Side-chain substitutions in a minibinder against a Hint domain-containing protein

The target is a Hedgehog/Intein (Hint) domain-containing protein from Paracoccaceae, possibly a single domain of it. The site comprises a short helical stretch and neighboring loops, which a 76-residue minibinder meets mainly with its β-strands. All structures and binding effects described here are computed, not measured.

Target sequence: MGGLPTGAEVLTLDGALPVEHLTIGDRVITRTAGATRLVDLSVDTVTEHAVEITGGALGKMDPDATLILPASQIVLLRDWRARVMFGQPQVAVPVGVLVDHGFIRDLGEREMRLHRLIFDRDHVIYASGLELCCVPRSRQPGVRLRTAA

Starting binder sequence: MIEIELTFLDEETLSKNAKLYFYEYEGKEVIVRVTRVSKGSDDDSEYEGTVYSRNLSEEEKSSIYEKALEQFKEDN

Folding the sequences together gives this model.
């Protein structure tokens, strides 16, 4: 469930690296546990709704960058969207629920080559300026991460 | 279109062509993104946007958007 397109940059102890350059054992920086070793990687070709994000619409994305994610990819929101749209200080939701037909667009079903980072448990990573949950593909929309007090 | 009262709270520039406007409407925070959009090869400006809220009618959202668009055109 979810995954990153080729070229998406993941924050690691060695800096921001393209996801396709990661190897097992790399120290990926996570919000949930700091530097965490990558236990596995998968690359799959899947067909699902693709969401295009432009204009710096989410997180700290470069306003000139384009990122395409599967609609099922869970993103952690900690800004006005969490407050205004979900009534919470932070919330984890599939990016597909954020489609607004402006800077966050549903491109329809697309074949995508997706790189998935696998850890010994769920983590939130930093990729391309976003906070993304690395979760099992069976994760349901609208599931929130437990927050630190 | 209905008559509404918005209180302007803050704004945030997203890019050269896009802003977020933060308003209060009937005790609730409402955010509007306004984007100036070019079509095709022409520099023909169009505008689009989204009203982010909970529990507002489409009529309310439309009126709120029009106020934000008016403010965007005056400021830019």

The target presents Trp80, Arg81, Arg83, Val84, Met85 and Phe86 in its helical stretch, and Gly87, Asp100, Gly102 and Phe103 in loops. Each variant is made from the running best and compared with it. Substitutions always refer to the binder.

The first variant is Ile4Val/Ile31Ala/Tyr52Phe. Ile4, in a loop, has no steady target contact. Ile31, on strand 3, touches target Trp80 and Val84, while Tyr52, on strand 4, lies against Trp80 and Met85 and hydrogen-bonds to Asp100. The combination is predicted to strengthen binding greatly and becomes the running best. Val4 stays off the interface, Ala31 keeps both neighbors, and Phe52 retains its partners without the hydrogen bond. Binder Arg33 now approaches target Arg81, and binder Ala18 leaves Phe103. Smaller side chains may let the sheet sit closer, but the individual contributions are unresolved here.

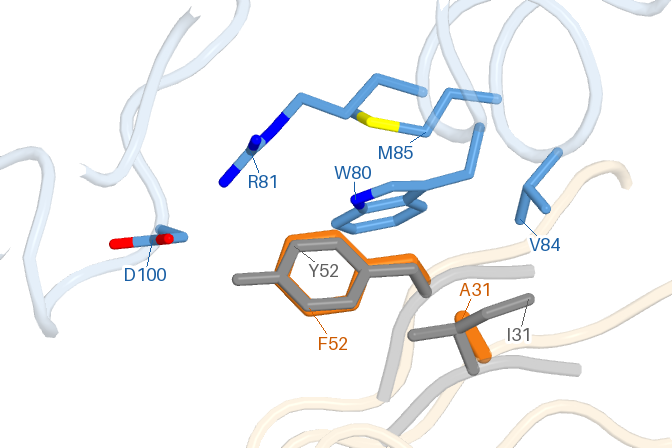
Tyr52Phe and Ile31Ala near target Trp80, Val84, Met85 and Asp100, with old side chains gray, new ones orange and target residues blue. The close-ups each come from a single predicted structure, whose polar contacts are dashed; some don't hold up in repeat predictions, and the text doesn't count them.

Ser15Asn changes a strand 1 residue with no consistent target contact. It is predicted to strengthen binding and is carried forward with the first three substitutions. Asn15 only grazes target Phe103, too little to explain the gain clearly.

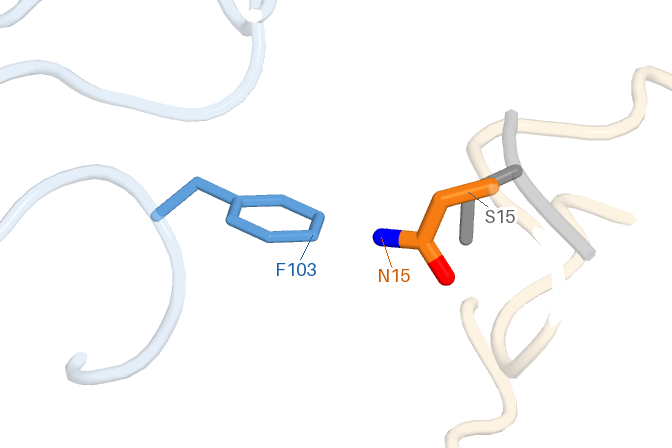
Ser15Asn beside target Phe103.

Phe52Glu replaces the ring that rests against target Trp80, Met85 and Asp100. Predicted binding weakens sharply. Glu52 still reaches Trp80 and Met85, but its carboxylate lies close to that of Asp100. Repulsion and a charge in largely nonpolar surroundings probably both contribute.

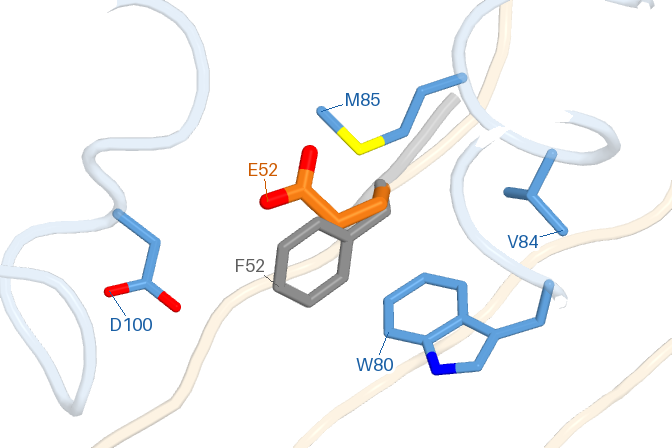
Phe52Glu with target Trp80, Val84, Met85 and Asp100.

Ala31Arg puts a long, charged side chain where a methyl group meets target Trp80 and Val84. This is predicted to weaken binding greatly, and no reliable bound structure emerges. Arginine probably lacks room, and target Arg81 and Arg83 make the surroundings electrostatically unwelcoming.

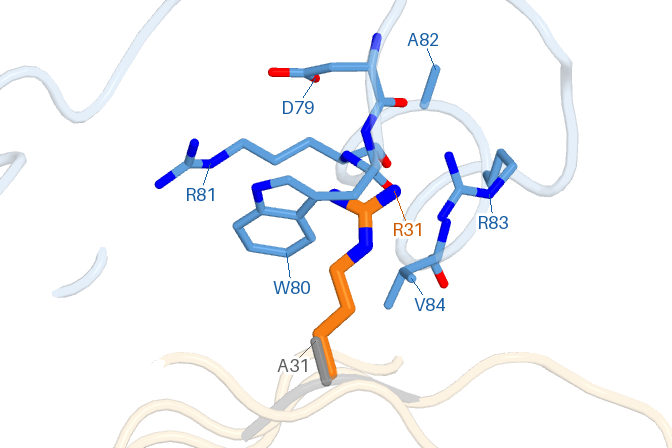
Ala31Arg overlaid on the earlier pose, with target Trp80, Arg81, Arg83 and Val84.

On strand 3, Glu29Val replaces a residue that forms a salt bridge with target Arg83 and touches Val84. A large weakening of binding is predicted. Val29 keeps only the Val84 contact, suggesting that nonpolar contact cannot make up for the lost charge pair.

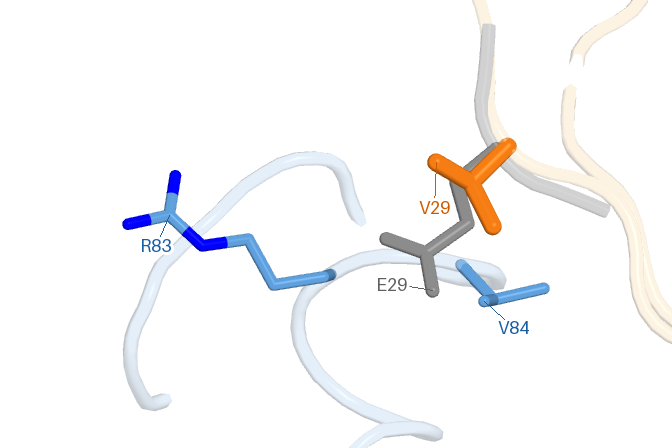
Glu29Val beside target Arg83 and Val84.

Asn15Gly/Arg33Pro/Arg54Pro alters three separate regions. Asn15 brushes target Phe103; Arg33, on strand 3, pairs with Asp100 and touches Phe103 near Arg81; and Arg54, in a loop, lies along Met85, Phe86 and Gly87. The variant is predicted to weaken binding severely, leaving its placement uncertain. It removes a salt bridge, and proline may disrupt the strand, but no single substitution can be blamed.

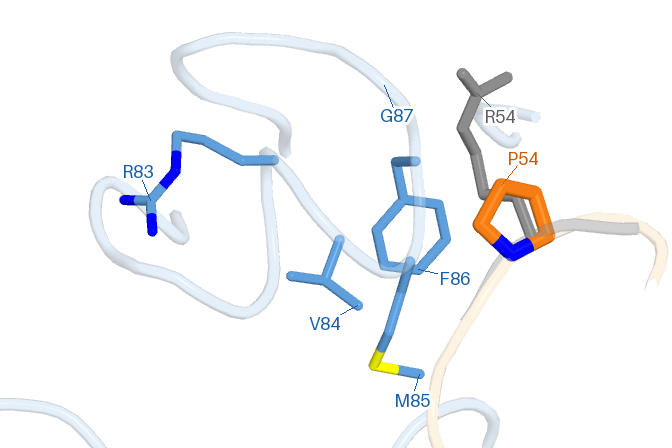
Arg54Pro with target Arg83, Val84, Met85, Phe86 and Gly87.

In Phe22Trp/Arg33Asn/Phe52Val, the replaced residues are Phe22 on strand 2, which contacts target Trp80, the Asp100 partner Arg33, and Phe52 against Trp80, Met85 and Asp100. Binding is predicted to weaken greatly, and the complex cannot be modelled with confidence. Crowding at 22, lost charge at 33 and a gap at 52 are all plausible causes.

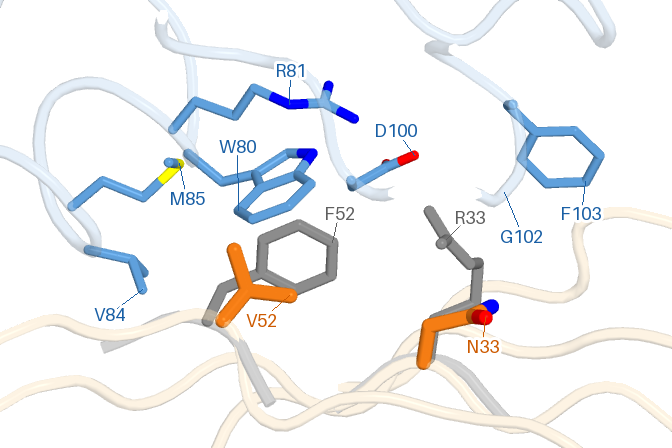
Phe52Val and Arg33Asn overlaid on the earlier pose, with target Trp80, Met85, Asp100 and Phe103.

Arg33Tyr changes only the residue that pairs with target Asp100 and leans on Phe103. The prediction is for much weaker binding, with no dependable bound arrangement. Tyrosine could in principle stack with Phe103, but it cannot form the salt bridge. That pairing appears to outweigh any repulsion between arginine and target Arg81.

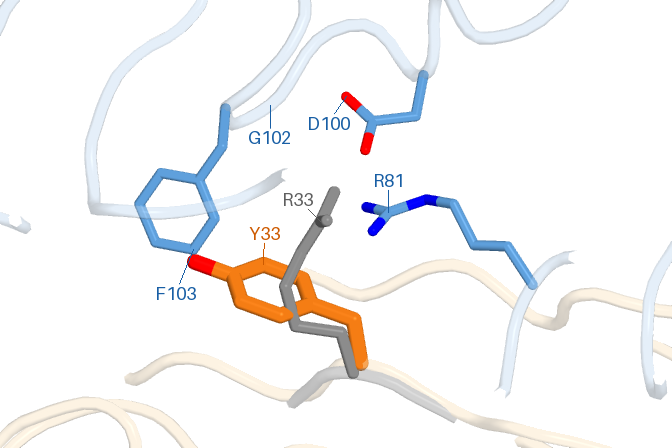
Arg33Tyr overlaid on the earlier pose, with target Arg81, Asp100, Gly102 and Phe103.

Glu29Tyr offers an aromatic ring in place of the carboxylate paired with target Arg83, beside Val84. It is predicted to weaken binding. Tyr29 lies against both target residues, which may explain why it costs less than valine, yet it offers no complementary charge.

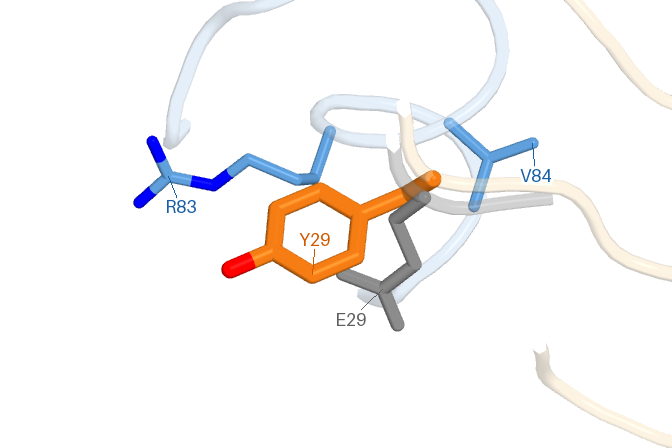
Glu29Tyr beside target Arg83 and Val84.

Ala31Phe enlarges the side chain facing target Trp80 and Val84 while keeping it nonpolar. Predicted binding weakens greatly, and the binder has no well-defined position on the target. Since neutral phenylalanine fares as poorly as arginine, bulk is the likely shared problem.

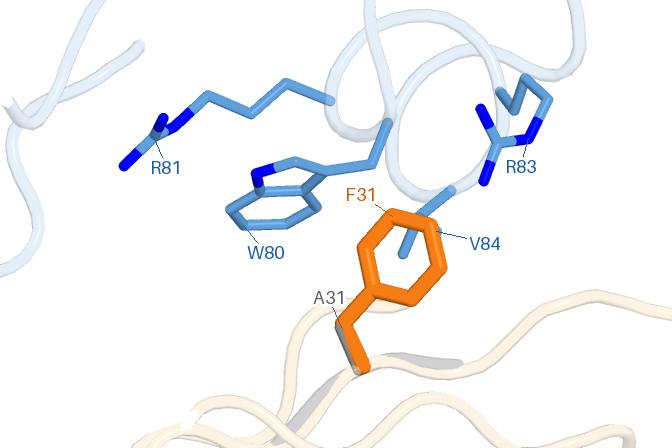
Ala31Phe overlaid on the earlier pose, with target Trp80, Arg81, Arg83 and Val84.

Leu20Tyr replaces a strand 2 residue that rests against target Trp80. Weaker binding is predicted, although Tyr20 keeps that contact and adds a hydrogen bond to target Arg81. The contacts alone do not account for the loss; the rigid ring may fit less well than leucine.

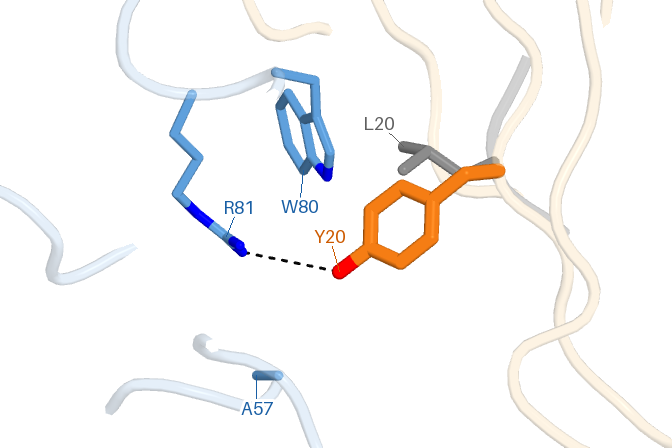
Leu20Tyr with target Ala57, Trp80 and Arg81.

Phe52Arg introduces a positive charge where the ring meets target Trp80, Met85 and Asp100. The substitution is predicted to weaken binding. Arg52 keeps all three neighbors and hydrogen-bonds to the backbone of target Leu98 and Val99. Its charge probably suits the vicinity of Asp100 better than glutamate's does, but the new bonds may not repay the loss of the ring and the cost of shedding water.

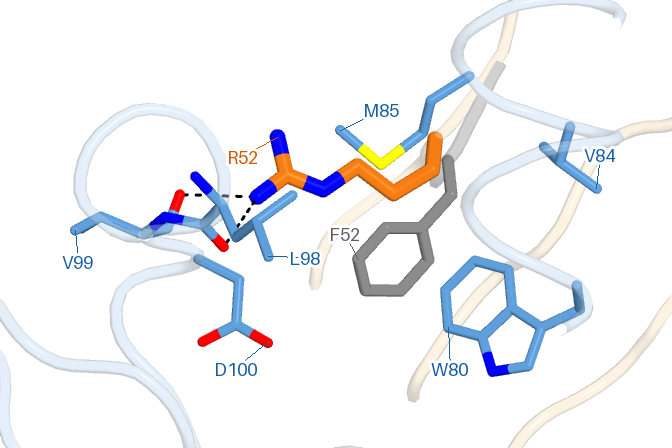
Phe52Arg with target Trp80, Met85, Leu98, Val99 and Asp100.

Phe22Trp/Ala31Leu/Arg33Gly enlarges two residues that touch target Trp80 and removes the side chain that engages Asp100 and Phe103. This variant is predicted to weaken binding greatly and yields no trustworthy model of the complex. Added bulk at 31 and loss of Arg33 each echo an unfavorable single substitution, so the effect of Trp22 remains unknown.

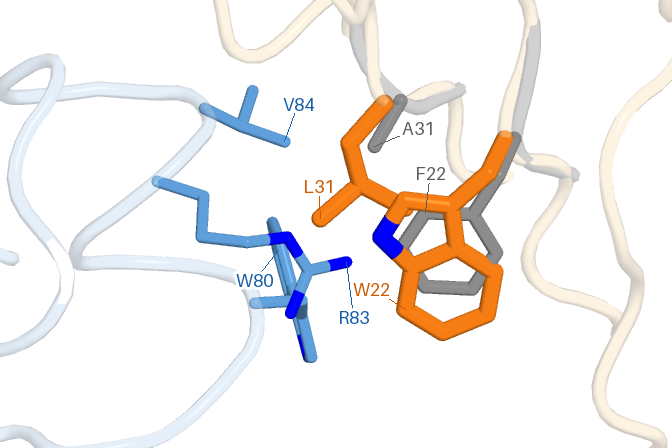
Phe22Trp and Ala31Leu overlaid on the earlier pose, with target Trp80, Arg83 and Val84.

Glu29Met places a flexible, neutral chain at the position that contacts target Arg83 and Val84. Binding is predicted to weaken. Met29 touches only Val84. All three neutral replacements lose the salt bridge, which points to the importance of the charge, although the contacts do not show why methionine costs less than valine.

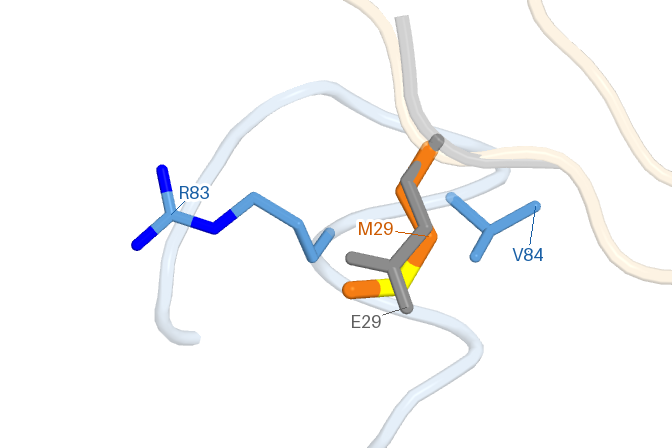
Glu29Met beside target Arg83 and Val84.

Arg33Thr/Thr50Ile/Phe52Ser changes the residues around target Asp100: its salt-bridge partner Arg33, Thr50 on strand 4, which only skims it, and Phe52, which also covers Trp80 and Met85. The predicted result is far weaker binding, with the docking left in doubt. Losing the charge pair and the ring together is a likely cause, and Ile50 cannot be judged separately.

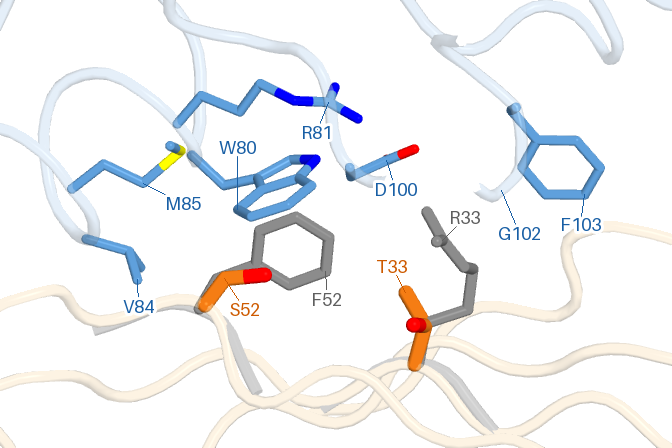
Phe52Ser and Arg33Thr overlaid on the earlier pose, with target Trp80, Met85, Asp100 and Phe103.

Ala31Ile restores the starting residue opposite target Trp80 and Val84, where alanine now sits. On its own, this is predicted to weaken binding greatly. Ile31 touches the same two residues, but binder Phe52 loses contact with Asp100 and Arg54 with Gly87, while Ala18 regains Phe103 and Asn15 hydrogen-bonds to the backbone of target Gly55. The larger side chain seems to shift the binder, which supports Ile31Ala as a major contributor to the first variant's gain.

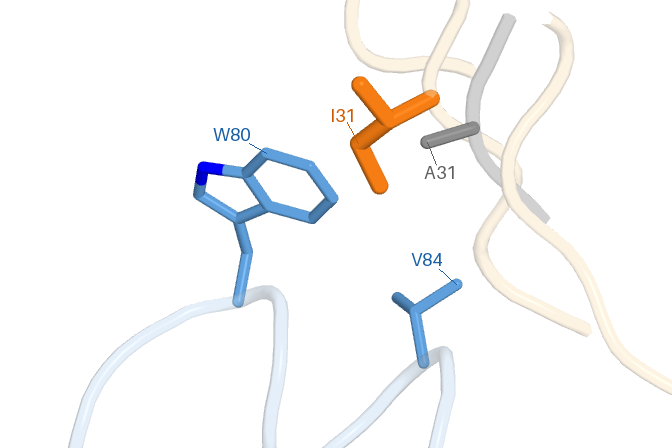
Ala31Ile against target Trp80 and Val84.

Asn15Ser/Ala31Val/Ser62Ala changes the residue grazing target Phe103, the alanine facing Trp80 and Val84, and a helix residue with no steady target contact. A steep weakening of binding is predicted. Ser15 and Ala62 form no lasting contacts, Val31 keeps both neighbors, and binder Ala18 again meets Phe103. Even valine may be too large, but the variant also undoes the favorable Ser15Asn, so the causes cannot be separated.

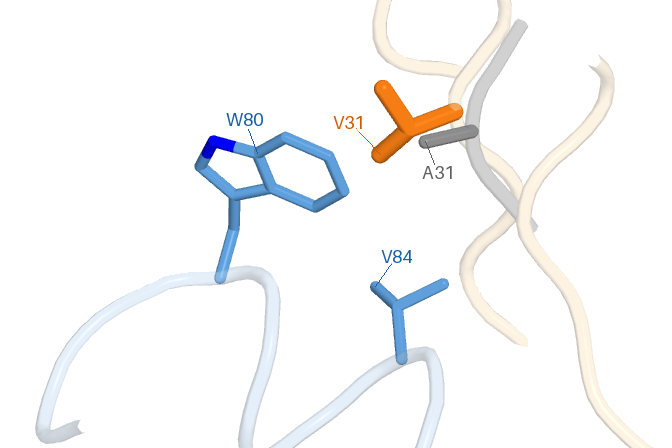
Ala31Val against target Trp80 and Val84.

Phe52Met exchanges the ring touching target Trp80, Met85 and Asp100 for a flexible nonpolar chain. It is predicted to weaken binding. Met52 keeps Trp80 and Met85 but no longer reaches Asp100, while binder Arg33 gains a hydrogen bond to the Asp100 backbone. Hydrophobicity alone seems insufficient, and the flat ring probably fills this space better.

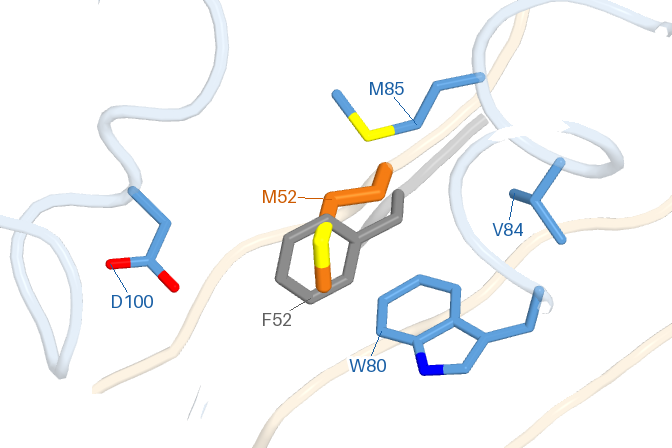
Phe52Met with target Trp80, Val84, Met85 and Asp100.

The best design overall carries Ile4Val/Ser15Asn/Ile31Ala/Tyr52Phe. It is predicted to bind far more strongly than the starting design, and its interface is modelled with confidence.

Final binder sequence: MIEVELTFLDEETLNKNAKLYFYEYEGKEVAVRVTRVSKGSDDDSEYEGTVFSRNLSEEEKSSIYEKALEQFKEDN

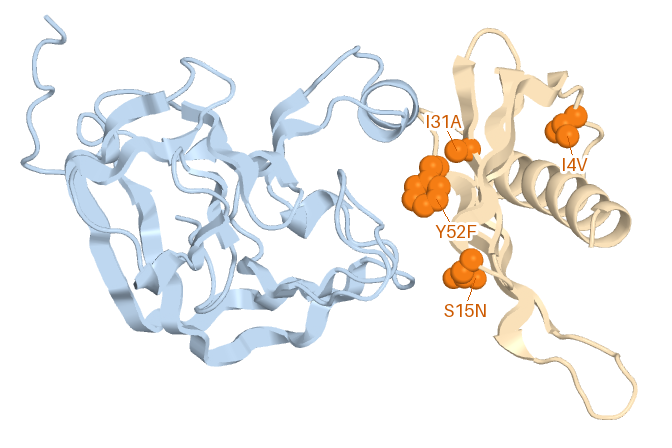
The final complex, with the target pale blue, the binder pale orange and the side chains that differ from the start as orange spheres.

For this target, the predictions favor a nonpolar core around Trp80, Val84 and Met85, flanked by complementary charges. On the binder, that means a very small residue, alanine, at 31, and phenylalanine at 52 in preference to a flexible or charged chain. Leu20 and Phe22 complete the surface against target Trp80. At the edges, position 29 favors glutamate for target Arg83, and position 33 favors arginine for Asp100 and Phe103. Binder Arg54 covers target Met85 to Gly87, though neither it nor Phe22 is varied alone, and asparagine is preferred to serine at 15 for unclear reasons. The changes to avoid are bulk at 31, an acid at 52 beside target Asp100, and loss of either salt bridge. Extra hydrogen bonds from Tyr20 or Arg52 bring no predicted advantage over the nonpolar residues they replace.